# Replacements in a nanobody against a DUF3024 domain

## The starting design

The target is a bacterial DUF3024 domain-containing protein: MALSEFERKRVEKVMEAFMERRRPPAHVRDRLDFVWRLEGQSVSLYEVRPLMDDASRIVENPVFKATFVRKSGRWKLYWQRADLKWHGYDPHPELASLEDVLQVVEKDEYACFFG

The starting binder is a 119-residue nanobody: QVQLVESGGGLVQAGGSLRLSCGASGTIDSLFSIGWYRQASGKQRELVASIYIGWYRIYADSVKGRFTISRDNAKNTVYLQMNSLKPEDTAVYYCKALDVTPDDEYDYWGQGTQVTVSS

Backbone model:
Amino acid sequence: MALSEFERKRVEKVMEAFMERRRPPAHVRDRLDFVWRLEGQSVSLYEVRPLMDDASRIVENPVFKATFVRKSGRWKLYWQRADLKWHGYDPHPELASLEDVLQVVEKDEYACFFG
Amino acid sequence: QVQLVESGGGLVQAGGSLRLSCGASGTIDSLFSIGWYRQASGKQRELVASIYIGWYRIYADSVKGRFTISRDNAKNTVYLQMNSLKPEDTAVYYCKALDVTPDDEYDYWGQGTQVTVSS
């Protein structure tokens, strides 16, 4: 189920470009940062910040998960709701490219991904 | 040095809308955060919505889908569009900015603007 080496390199290029545009400046990363991961066919982004009532504890909060569907060549987009489970993102449940996923997530039209 | 001045508060019926403005005396481009807090009578001040690092928006759960934060860098102004207002939204709304440098940090608060939502 994993991506090919070529597909993985493409994902890395797209996500590295996103990080270059959006990652906080180094001097504030102890207050707010982001990390991304590729696991199998899924790319995920997490917000990284200290707990509000215990700054010594760093937590990762899910922003989105996008899963590549080999049959269609498309990406399914998920977000985490208050039940702490992944749900399909109904306005754009599937997108043609990872770049399109990032544009939708960055716009966050319905305040689902950030916060 | 950043001075913050809120405007746009007032009395509105439940279900109505208001737009708050926070004018800044200096550039807001480099601030770590700028946004809105509110304090209802007898309660602790709470975050409503904020923009971090120029683009990363956070909303309190109680306002998601109803409130929208935005900014206009040319005017050094941050807006809070409040739709579908409820009596529970009644509070003094404060603009708050946080500037974080490698060596120091500094909070800036406005004086507040009253929002009253009648049933």

Numbering is sequential along each chain, not by antibody convention. All structures and outcomes here come from computation, not experiment.

The binder's CDR1 residue Phe32 rests against target Val28, Arg31 and Leu32. In CDR2, Tyr52, Ile53, Trp55 and Tyr56 together cover target Arg22, Pro24, Leu32, Phe34, Glu47 and Phe114. In CDR3, Val100 and Pro102 meet target His27, while Glu105 forms a salt bridge with target Arg31.

Each round makes one replacement in the parent sequence, the best design so far.

## Round 1: D99L

Problem: Is D99L, in CDR3, predicted to strengthen or weaken binding?

Solution: It is predicted to weaken it greatly. Binder Asp99 makes no lasting target contact, yet with leucine the complex cannot be modelled reliably. Contacts do not explain this; aspartate may support the loop's shape.

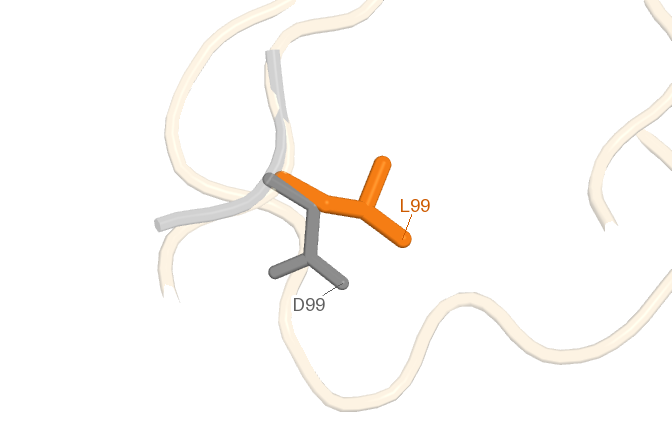
D99L overlaid on the parent's pose, with the old side chain gray and the new orange; target residues, blue in these close-ups, are too distant to appear. Throughout, dashed lines are the polar contacts of just the one model drawn; the description keeps to bonds found in a majority of the models.

## Round 2: F32W

Problem: Would F32W, in CDR1, strengthen the predicted grip?

Solution: No, it weakens it sharply. Binder Phe32 fits against target Val28, Arg31 and Leu32, whereas tryptophan leaves the pose uncertain. Its larger ring may crowd the site.

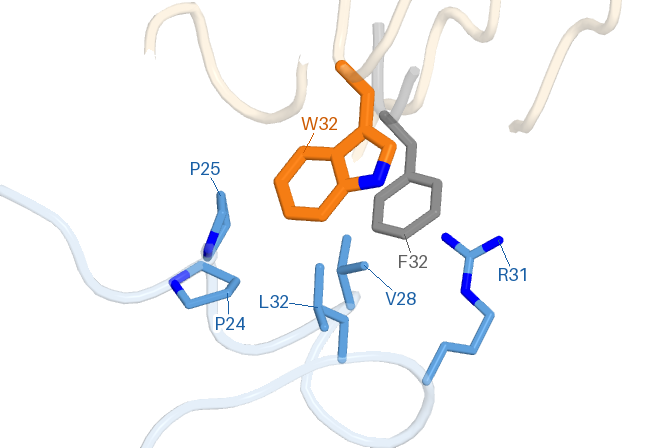
F32W with target Pro24, Pro25, Val28, Arg31 and Leu32.

## Round 3: F32M

Problem: Is F32M predicted to bind better, worse or the same as the parent sequence?

Solution: Far worse, with no dependable pose. Methionine is hydrophobic but flexible, so the patch around target Val28 may need phenylalanine's flat, rigid shape.

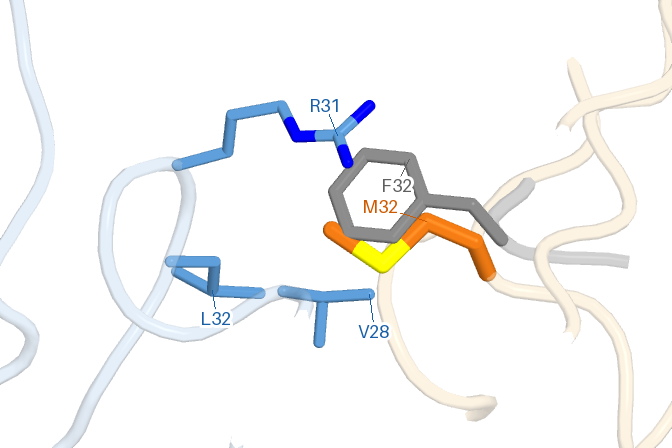
F32M with target Val28, Arg31 and Leu32.

## Round 4: Y59Q

Problem: Is Y59Q, in CDR2, expected to make the binder stickier?

Solution: No, much less sticky. Binder Tyr59 has no consistent target contact, so contacts cannot explain why glutamine leaves the placement unresolved. The ring may brace the nanobody itself.

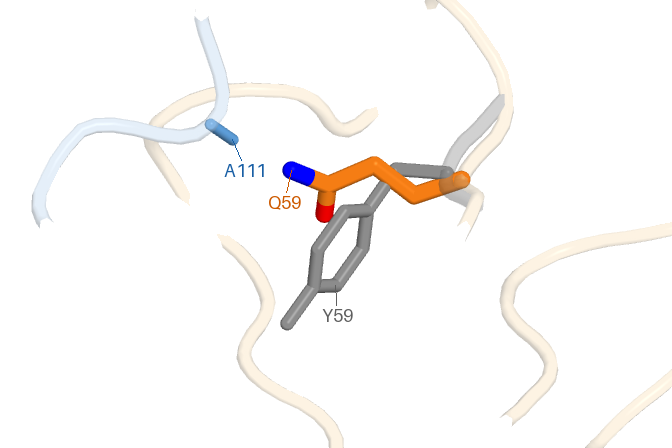
Y59Q overlaid on the parent's pose, with target Ala111.

## Round 5: F32N

Problem: Is F32N predicted to strengthen or weaken binding?

Solution: To weaken it greatly, and no reliable pose emerges. Small, polar asparagine is probably a poor substitute for a ring covering target Val28 and Leu32.

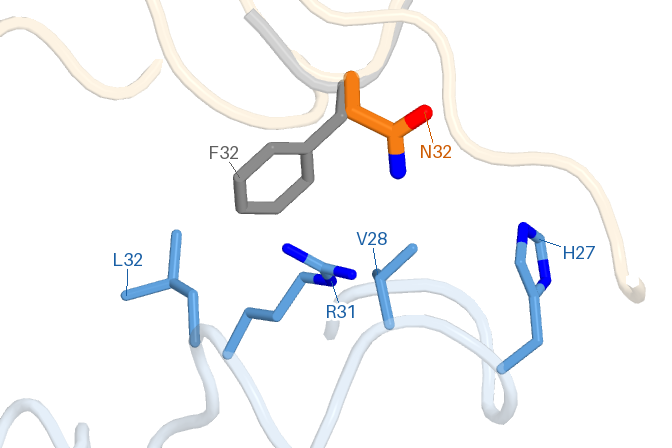
F32N overlaid on the parent's pose, with target His27, Val28, Arg31 and Leu32.

## Round 6: Y56H

Problem: Would Y56H, in CDR2, strengthen the predicted grip?

Solution: No, it weakens it severely. Binder Tyr56 contacts target Leu32, Phe34 and Phe114 and hydrogen-bonds to Glu47. Histidine yields no trustworthy pose, perhaps being too polar for this largely hydrophobic patch.

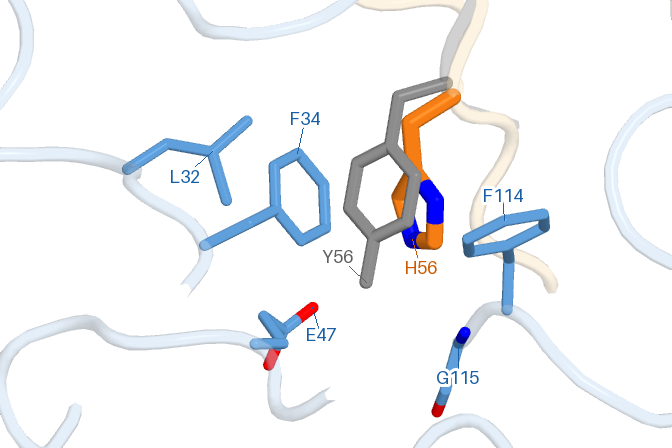
Y56H overlaid on the parent's pose, with target Leu32, Phe34, Glu47 and Phe114.

## Round 7: I58R

Problem: Is I58R, in CDR2, predicted to bind better, worse or the same?

Solution: Better. Binder Ile58 only grazes target Glu47, while arginine lies against Gly115 and approaches the like-charged Arg49. Its reach and the nearby acidic Glu47 may outweigh that repulsion. I58R joins the parent sequence.

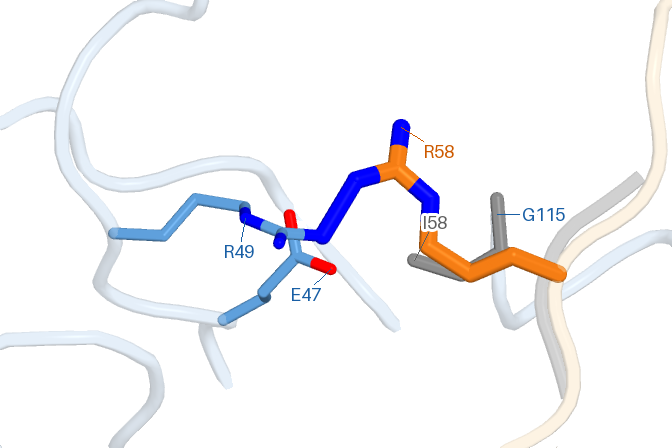
I58R with target Glu47, Arg49 and Gly115.

## Round 8: Y59D

Problem: Is Y59D expected to make the binder stickier?

Solution: No, far less sticky. Binder Tyr59 now touches target Ala111, and aspartate leaves the pose in doubt. As with glutamine, losing the ring may remove structural support.

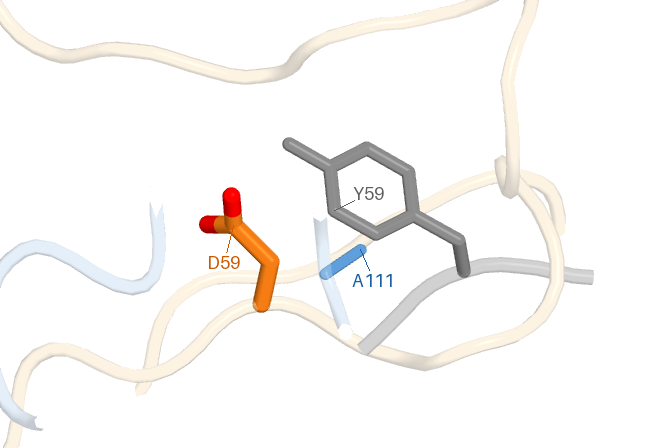
Y59D overlaid on the parent's pose, with target Ala111.

## Round 9: V100Y

Problem: Is V100Y, in CDR3, predicted to strengthen or weaken binding?

Solution: To weaken it. Both side chains meet target Val28 and Arg31, and the backbone hydrogen bond to His27 persists. The contacts leave the decline unexplained; tyrosine's bulk gains no new partner.

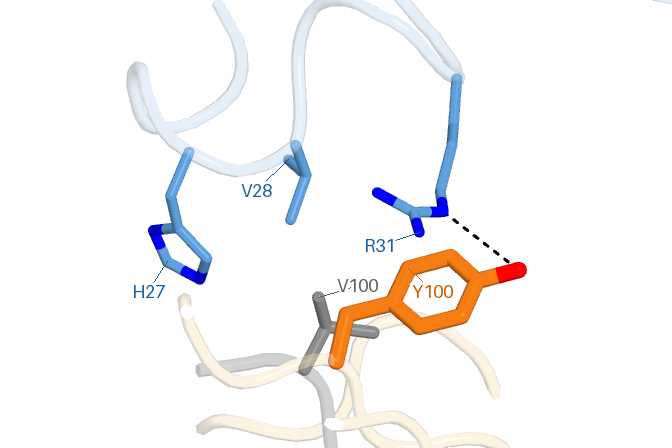
V100Y with target His27, Val28 and Arg31.

## Round 10: W55M

Problem: Would W55M, in CDR2, strengthen the predicted grip?

Solution: No, it weakens it greatly. Methionine still touches target Arg22 and Phe114 and adds Glu106, but loses tryptophan's Phe34 contact and hydrogen bond to the Arg22 backbone. Binder Ile53 trades target Pro24 and Leu32 for Pro25, and binder Tyr56 also leaves Leu32. Tryptophan probably anchors the loop.

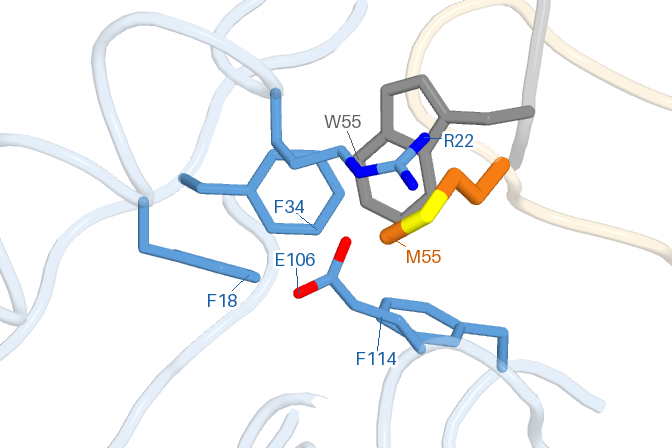
W55M with target Phe18, Arg22, Phe34, Glu106 and Phe114.

## Round 11: F32R

Problem: Is F32R predicted to bind better, worse or the same?

Solution: Far worse, with no settled placement. Arginine would put positive charge beside target Arg31. Like the other replacements here, it probably cannot match phenylalanine's fit.

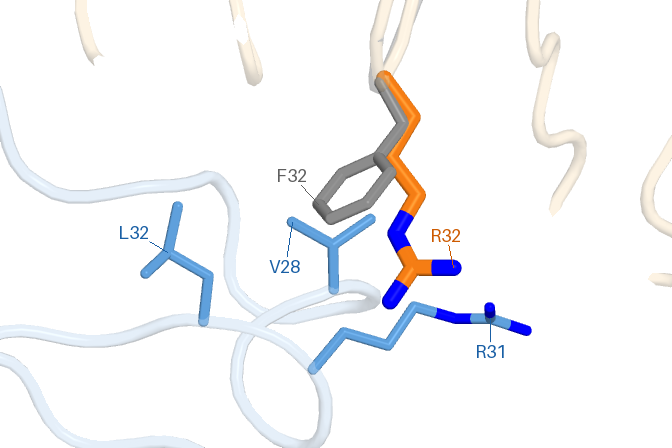
F32R overlaid on the parent's pose, with target Val28, Arg31 and Leu32.

## Round 12: W55Q

Problem: Is W55Q expected to make the binder stickier?

Solution: No, much less sticky, and the pose is unreliable. Glutamine can donate a hydrogen bond, but that seems insufficient without a broad ring against target Phe34 and Phe114.

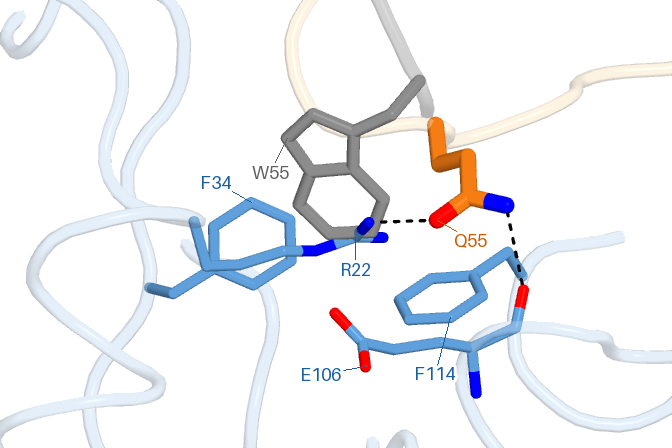
W55Q with target Arg22, Phe34, Glu106 and Phe114.

## Round 13: Y56L

Problem: Is Y56L predicted to strengthen or weaken binding?

Solution: To strengthen it. Leucine keeps target Phe34 and Phe114 but gives up Leu32 and the Glu47 hydrogen bond. Meanwhile, binder Ile53 gains target Phe34, binder Trp55 gains target Glu106, and binder Arg57 hydrogen-bonds to the target's Lys107 backbone. A compact hydrophobic side chain may let the loop settle closer. The parent sequence now carries Y56L and I58R.

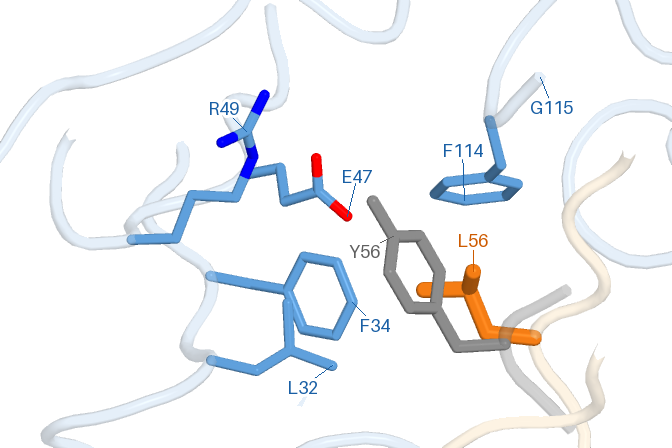
Y56L with target Leu32, Phe34, Glu47 and Phe114.

## Round 14: R58K

Problem: Would R58K strengthen the predicted grip?

Solution: No, it stays roughly where it was. Binder Arg58 now forms a salt bridge with target Glu47 and hydrogen-bonds to the Phe114 backbone, still near Arg49. Lysine does likewise, although binder Ile53 loses target Phe34. Either long, positive side chain seems to serve; arginine stays.

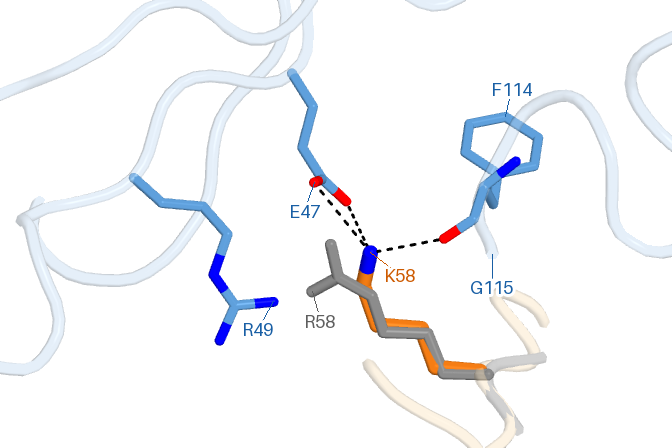
R58K with target Glu47, Arg49, Phe114 and Gly115.

## Round 15: L56F

Problem: Is L56F predicted to bind better, worse or the same?

Solution: Far worse. Phenylalanine keeps target Phe34 and Phe114 and regains Leu32, but binder Ile53 loses Phe34. Tyrosine and histidine also fare worse than leucine, suggesting that rings fit less well here.

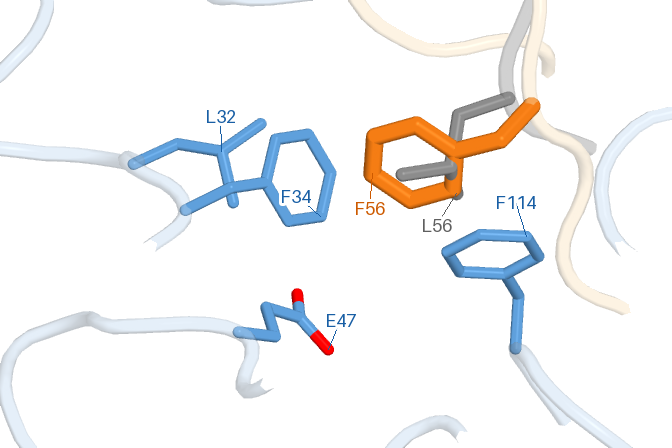
L56F with target Leu32, Phe34, Glu47 and Phe114.

## Round 16: R57D

Problem: Is R57D, in CDR2, expected to make the binder stickier?

Solution: No, less sticky. Aspartate loses arginine's hydrogen bond to the target's Lys107 backbone and only brushes Phe114. Binder Ile53 and Trp55 also lose target Phe34 and Glu106, respectively. A short acid probably cannot stand in for a long hydrogen-bond donor.

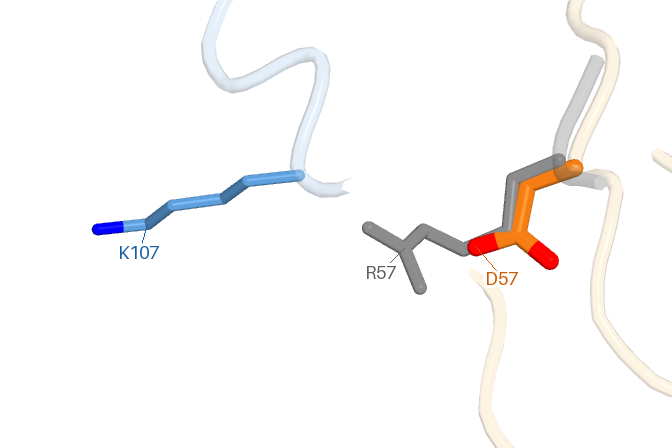
R57D with target Lys107.

## Round 17: W55M

Problem: With Leu56 in the binder, is W55M predicted to strengthen or weaken binding?

Solution: To weaken it greatly again. Methionine retains only target Arg22, without the hydrogen bond, losing Phe34, Glu106 and Phe114. Binder Ile53 swaps target Pro24, Leu32 and Phe34 for Pro25, while binder Leu56 gains target Leu32 and Glu47. The loop again appears to depend on tryptophan.

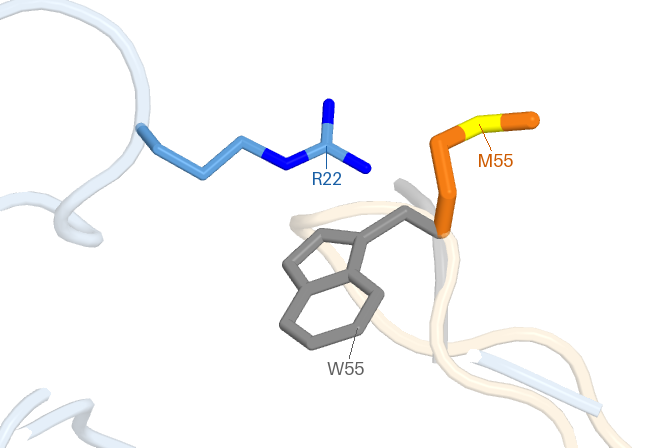
W55M with target Arg22, the parent binder overlaid on the variant's pose.

## What this target wants

The best design carries Y56L and I58R: QVQLVESGGGLVQAGGSLRLSCGASGTIDSLFSIGWYRQASGKQRELVASIYIGWLRRYADSVKGRFTISRDNAKNTVYLQMNSLKPEDTAVYYCKALDVTPDDEYDYWGQGTQVTVSS

It is predicted to bind far better than the start, with a confidently modelled interface.

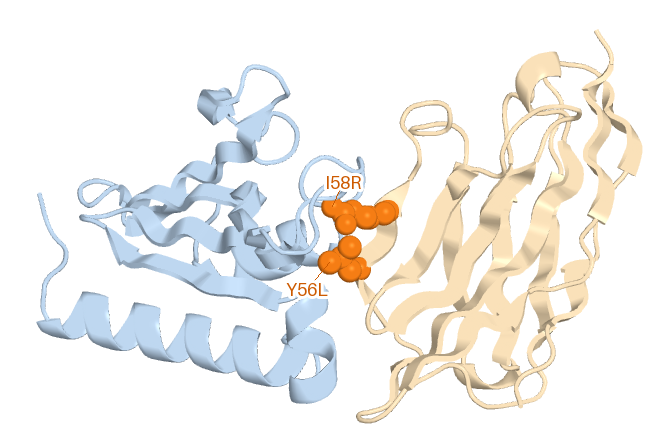
The final complex, with the target pale blue, the binder pale orange and the replaced side chains as orange spheres.

The predictions favor two aromatic anchors on the binder: Phe32 against target Val28, Arg31 and Leu32, and Trp55 against target Phe34 and Phe114, hydrogen-bonded to the Arg22 backbone. Beside Trp55, they favor compact, hydrophobic Leu56, with Ile53 sharing target Phe34.

They also favor long, positive side chains next along CDR2: Arg57 to reach the target's Lys107 backbone, and arginine or lysine at 58 to pair with target Glu47. Binder Tyr59 and framework Lys64 meet target Gly115. In CDR3, small Val100 is preferred to tyrosine, while the untested Pro102 and Glu105 engage target His27 and Arg31, respectively.

The predictions disfavor replacing either anchor, a ring at binder position 56, or aspartate at 57. They also warn against treating binder Asp99 and Tyr59 as free to change merely because they start with no lasting target contact.